Mutating a helical minibinder against Pseudomonas SctL

The target was SctL, the stator protein of the Pseudomonas type III secretion system: MLVRRRLSLGTHAVIHEPIVRREHFADAQLASQLLDNARQQADTLRTEAQSDLRCQLDQALDQFWQKANAFLQDLEAERRALQQTAMASVEELLTLAMGQLLEGTSFSERTRALINQLAVTQVHPDHATLSCHPDVLPEVQPWLATSKFATLWQLQSEPSMPPDALRLSNASGAFDIDWSSIERGLLAKKD

The starting minibinder was: SFVKEYVKGADNLPENREAALRIIMETILRAIERGLSPEDTMKAITPALFEAIILYLVKQIQKSS

This is the structural model for those sequences.
Amino acid sequence: MLVRRRLSLGTHAVIHEPIVRREHFADAQLASQLLDNARQQADTLRTEAQSDLRCQLDQALDQFWQKANAFLQDLEAERRALQQTAMASVEELLTLAMGQLLEGTSFSERTRALINQLAVTQVHPDHATLSCHPDVLPEVQPWLATSKFATLWQLQSEPSMPPDALRLSNASGAFDIDWSSIERGLLAKKD
Amino acid sequence: SFVKEYVKGADNLPENREAALRIIMETILRAIERGLSPEDTMKAITPALFEAIILYLVKQIQKSS
Repeated sequence: MLVRRRLSLGTHAVIHEPIVRREHFADAQLASQLLDNARQQADTLRTEAQSDLRCQLDQALDQFWQKANAFLQDLEAERRALQQTAMASVEELLTLAMGQLLEGTSFSERTRALINQLAVTQVHPDHATLSCHPDVLPEVQPWLATSKFATLWQLQSEPSMPPDALRLSNASGAFDIDWSSIERGLLAKKD
Repeated sequence: SFVKEYVKGADNLPENREAALRIIMETILRAIERGLSPEDTMKAITPALFEAIILYLVKQIQKSS
């Protein structure tokens, strides 16, 4: 009488043995139950692992996008702060440039630049009176006399005008140039 | 009495200030392209601003004629 306890649980192969039939039926049924339970446990573990992995991926993606959005918001805030700092620096340069302009040029030089620029345009006053303070008249007259306006404009002394002011006028109106007022207007910001 | 209207030149308007700031920024950008030092850049800003003011005044005179 041979005992066939070597039958593998994995094969469930049934060898017909009359006297050990109880042992073979019990072993085969137990093996089938163990295999079914193992398959169910394996399927449960696989499903849980797939769900855990999906959850971990979703969490990692959420964390990545949260960090990416925070980084972009920080970049935008830094960009705005840089723009404000740059504009403040440019405003300071405007103040310095106006100061250098007024200290580095005379009224006569500024008046000459204006007359020269008007002379190269095709749309300019045909007939006008150029008025300035008597103290600066000798500086202005030579520039006007060498321009194309020498026969078109009249040069007039006006003692009531500031020495740094210039007026160009005709029957339609007058245009006043006061460099101190230009400086004040360009440097007056706020409110 | 002033029957006729007087028009001041470059005035206190914020638009003129904004234009001047833009000229300074453009001058700085051109200076950076040329590799100018900060001192040479500043030397370029003042003439650029002066030219801009002169052109503005010319345009205002043209409009009032």

The site was largely hydrophobic. It comprised a target helix running from M87 to L101, a helical stretch from R110 to L118 and the loop after it, strand residues L168, F175 and I177, and the segment from W179 to K190. The binder met it mainly with its second and third helices. Every structure and effect described here was computed, and none was measured. Each variant was compared with the template, meaning the best design up to that point.

Variant 1. L21→E changed a leucine in binder helix 2 that lay against target V90, E91 and L94. As far as binding the target goes, the mutation was predicted to be highly detrimental, and the template was kept. The glutamate reached target M87 and V90 but lost L94 and sat close to E91. Giving up hydrophobic contact while bringing two negative charges together probably explained the loss.

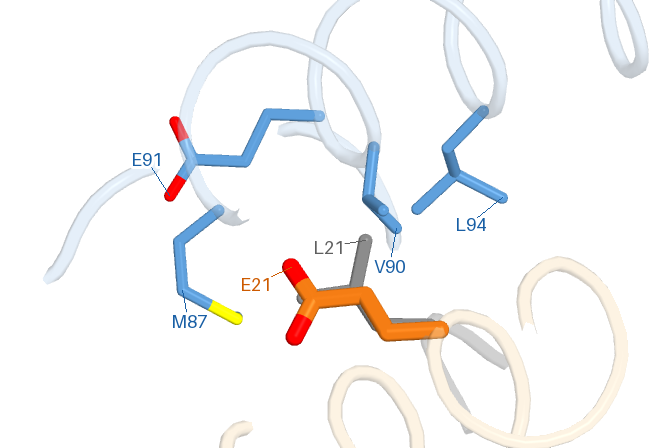
L21→E beside target M87, V90, E91 and L94, with the old side chain in gray, the new one in orange and target residues in blue. In every panel, a dashed line is a polar contact in that particular model; the discussion ignores those that don't recur across predictions.

Variant 2. I45→A shortened a helix 3 residue that only grazed target L93 and A97. The variant probably bound far less strongly and was dropped. Alanine made no lasting target contact. Binder I28 gained a contact with target L93, while binder R17 and I61 lost target K189 and L168, respectively. The isoleucine's slight contacts hardly accounted for so large an effect, so it may also have supported the binder's own helix packing.

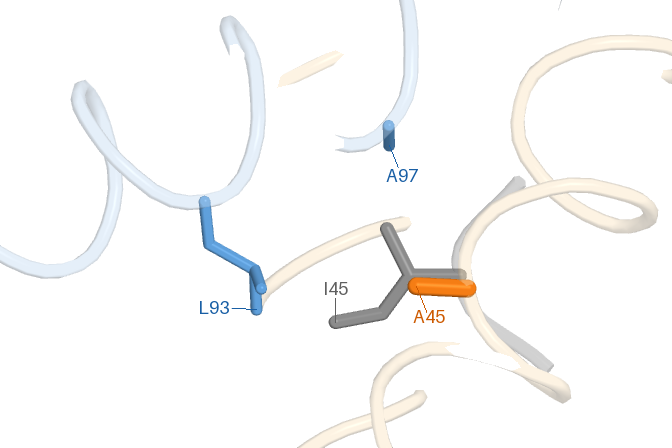
I45→A with target L93 and A97.

Variant 3. N16→L replaced a helix 2 asparagine that just brushed target L186. With N16→L, the binder was predicted to grip the target better, and this variant became the template. The leucine settled against L186, although neighboring binder R17 lost its packing with target L186 and K189. A nonpolar side chain likely covered the target leucine more favorably than a polar amide had.

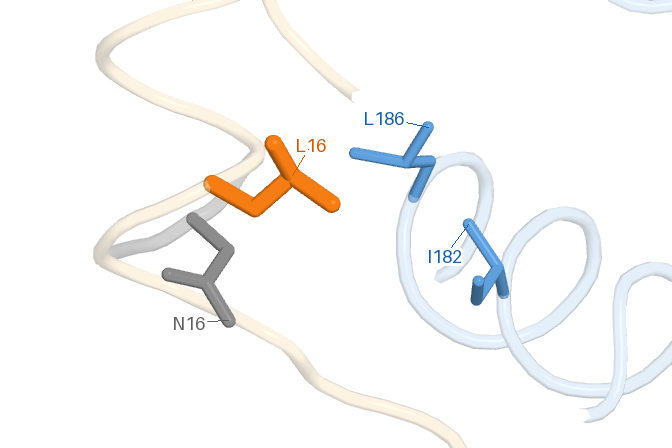
N16→L with target I182 and L186.

Variant 4. T46→V altered a helix 3 threonine that hydrogen-bonded to target Q100 and rested on Q100 and L101. For predicted binding, the mutation was neutral, so threonine stayed. Valine, similar in shape but without a hydroxyl, kept both packing partners and added target A97. The extra nonpolar contact may have offset the missing hydrogen bond.

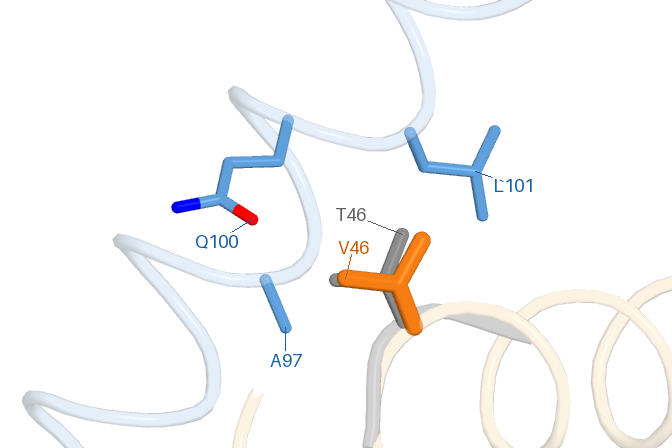
T46→V with target A97, Q100 and L101.

Variant 5. L57→K changed a helix 3 leucine nestled among target F175, I177, W179 and I182. The variant was expected to bind much less strongly and was discarded. It could not be placed reliably on the target, so its contacts were unknown. Burying a charged amine among these aromatic and aliphatic side chains would presumably have been costly.

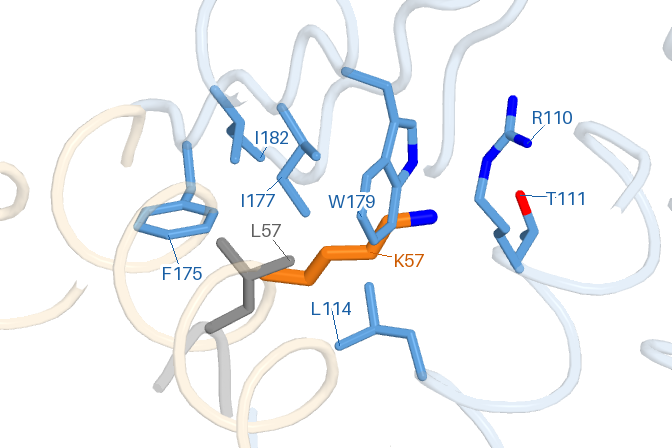
L57→K, with the variant laid onto the earlier design's pose, beside target R110, T111, L114, F175, I177, W179 and I182.

Variant 6. I61→F enlarged a residue near the end of helix 3 that contacted target L114, L118, P125, L168 and F175. With I61→F, the modelled grip was about the same, and the template stood. The ring exchanged target L114 for V123 and kept the other partners, while packing on target T121 passed from binder Q62 to V58. This pocket seemed able to accept either hydrophobic shape.

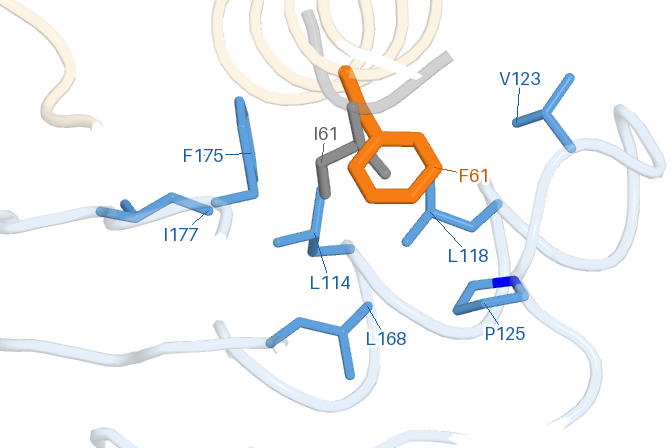
I61→F with target L114, L118, V123, P125, L168, F175 and I177.

Variant 7. F50→V removed a helix 3 aromatic ring that lay against target L101, R110, A113 and W179. The mutation was computed to be severely detrimental to binding and was not kept. No dependable bound arrangement emerged. Valine was probably too short to span these residues, which suggested that size mattered here as well as hydrophobicity.

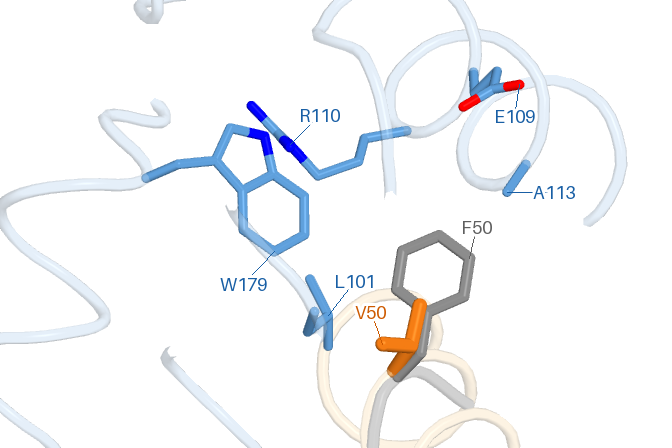
F50→V, with the variant laid onto the earlier design's pose, beside target L101, E109, R110, A113 and W179.

Variant 8. F2→R changed a helix 1 residue in only glancing contact with target A174 and F175. The variant probably bound about as strongly as the template, which was retained. Arginine found no consistent partner on the target, and binder Q62 lost its packing with target T121. The phenylalanine had apparently contributed little from this peripheral position.

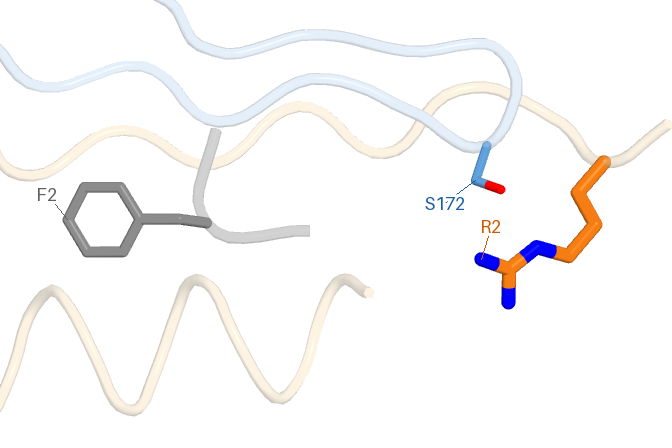
F2→R, with the old binder laid onto the new pose, near target S172.

Variant 9. N12→S shortened a residue in the loop before binder helix 2, where asparagine touched target K190. With N12→S, the binder was expected to hold the target better, and this became the new template, carrying N16→L as well. Serine itself made no persistent target contact. However, binder L13 now met target I182, and binder R17 packed against target L186 and A188, while binder Q62 lost its packing with target T121. The benefit was plausibly indirect, with the altered loop letting the start of helix 2 sit more snugly.

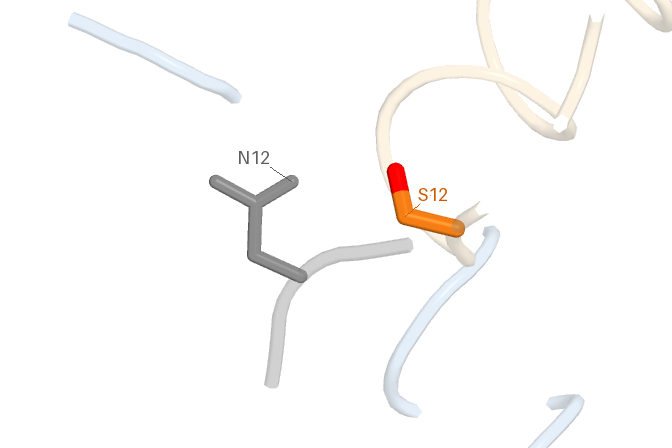
N12→S, with the old binder laid onto the new pose and no target residue close enough to be drawn.

Variant 10. I54→V trimmed one carbon from a helix 3 residue that contacted target A113, L114, Q117 and W179. As far as modelled binding goes, the mutation was neutral, and isoleucine was retained. Valine no longer reached W179 but kept the other partners. Binder F50, I53 and L57 also lay against that tryptophan in the template, which may have made this contact dispensable.

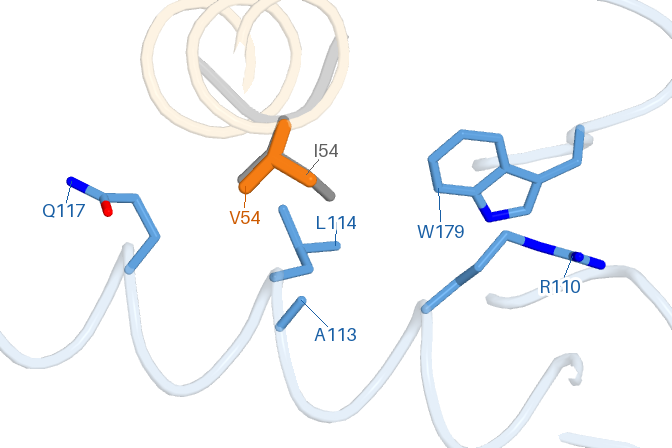
I54→V with target R110, A113, L114, Q117 and W179.

Variant 11. L55→E replaced a helix 3 leucine that leaned on target Q117. The variant likely bound about as strongly and was not adopted. Glutamate formed a hydrogen bond to Q117, and binder V58 gained target T121. Meanwhile, binder I61 lost target P125, and binder Q62 lost both its packing and its backbone hydrogen bond with target V123. The gains and losses may have cancelled, and a charge seemed acceptable opposite this polar partner.

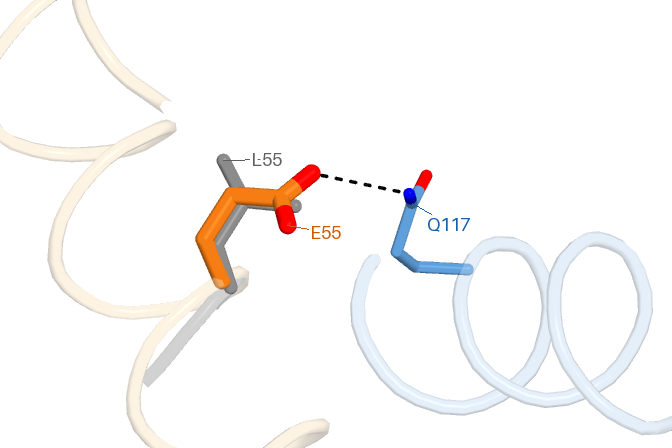
L55→E with target Q117.

Variant 12. R17→K altered a helix 2 arginine that formed a salt bridge with target E91, packed against L94, L186, A188 and K189, and hydrogen-bonded to the backbone of L186 and A188. With R17→K, the predicted grip was essentially unchanged, so arginine stayed. Lysine kept the packing with L94 and L186 and the hydrogen bond to A188, but lost the rest, including the salt bridge. A long, positively charged side chain apparently sufficed, perhaps because exposed salt bridges often add little in water.

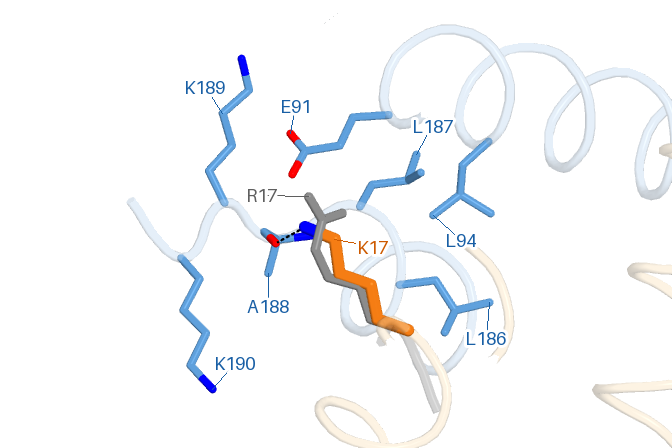
R17→K with target E91, L94, L186, L187, A188, K189 and K190.

Variant 13. P14→E changed a proline near the start of helix 2 that scarcely reached target K190. The computed effect on binding was neutral, and the template was unchanged. Despite its opposite charge, the glutamate formed no stable contact with K190 or any other target residue. It probably remained in solvent.

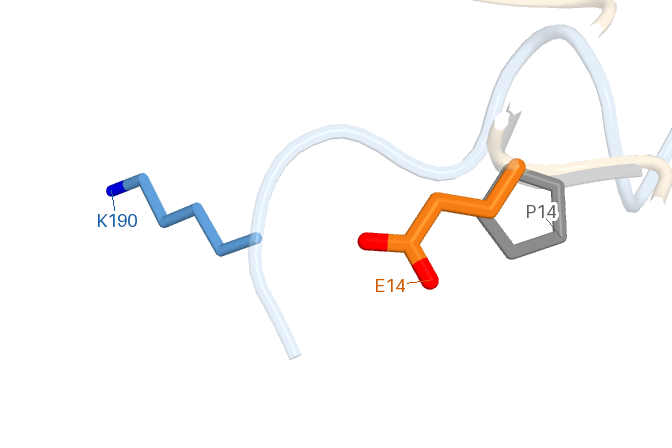
P14→E with target K190.

Variant 14. I45→H put an imidazole ring in place of the helix 3 isoleucine that lightly touched target L93 and A97. The variant probably bound far more weakly and was set aside. Its position on the target could not be modelled with confidence. Since both a small alanine and a polar histidine had fared poorly, this position seemed to need a sizeable aliphatic side chain, possibly to brace the binder's fold. The direct contacts alone did not explain it.

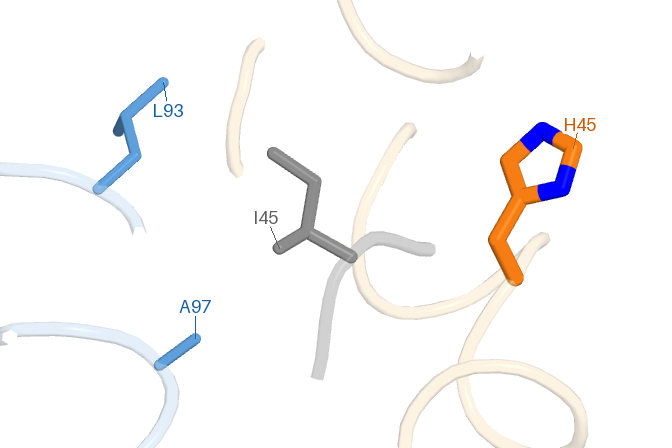
I45→H, with the variant laid onto the earlier design's pose, beside target L93 and A97.

Variant 15. L13→I moved the branch point of a helix 2 side chain that rested on target I182 and G185. With L13→I, the binder was predicted to grip about as well, and leucine was kept. Isoleucine retained G185 but lost I182, and binder R17 lost target K189. This edge of the interface appeared tolerant of small changes in shape.

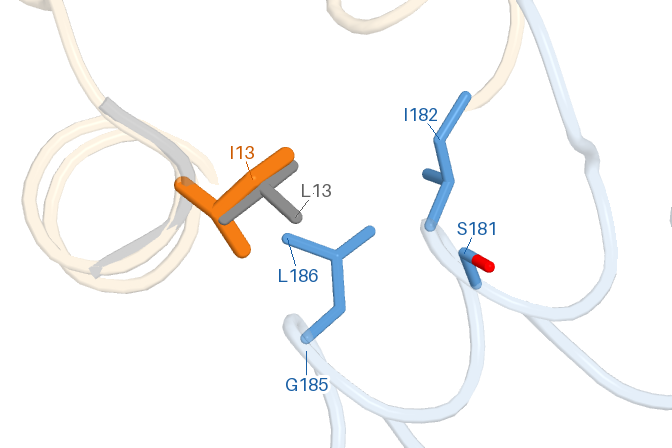
L13→I with target S181, I182, G185 and L186.

The best design overall was variant 9, which carried N12→S/N16→L. It had a confidently modelled interface and was predicted to bind far better than the starting design. Its sequence was: SFVKEYVKGADSLPELREAALRIIMETILRAIERGLSPEDTMKAITPALFEAIILYLVKQIQKSS

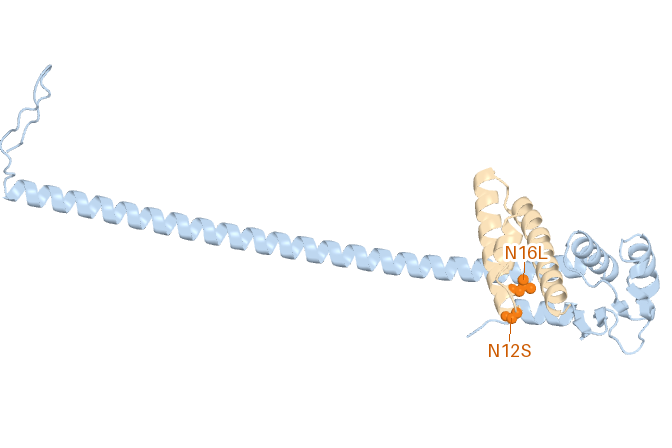
The whole final complex, with the target in pale blue, the binder in pale orange and the side chains that differ from the start as orange spheres.

The predictions favored a binder that covered this site with well-fitted hydrophobic side chains. On binder helix 3, they favored a large ring at position 50, between target L101 and W179, and leucine at 57, against target F175, I177, W179 and I182. Isoleucine at 45 mattered despite its slight contact. Binder L49 and I53 lay in the same nonpolar face but were not varied, while position 54 accepted isoleucine or valine and position 61 accepted isoleucine or phenylalanine.

On binder helix 2, the predictions favored leucine at 21, against target V90 and L94, and leucine at 16, against target L186. Either arginine or lysine served at 17, and serine was preferred to asparagine at loop position 12. Binder positions 2, 13, 14, 46 and 55 tolerated the mutations tried, and neither adding nor removing a hydrogen bond at the rim made a clear difference. The changes to avoid were a charge at binder position 57, an acid at 21 beside target E91, a small side chain at 50, and a small or polar one at 45.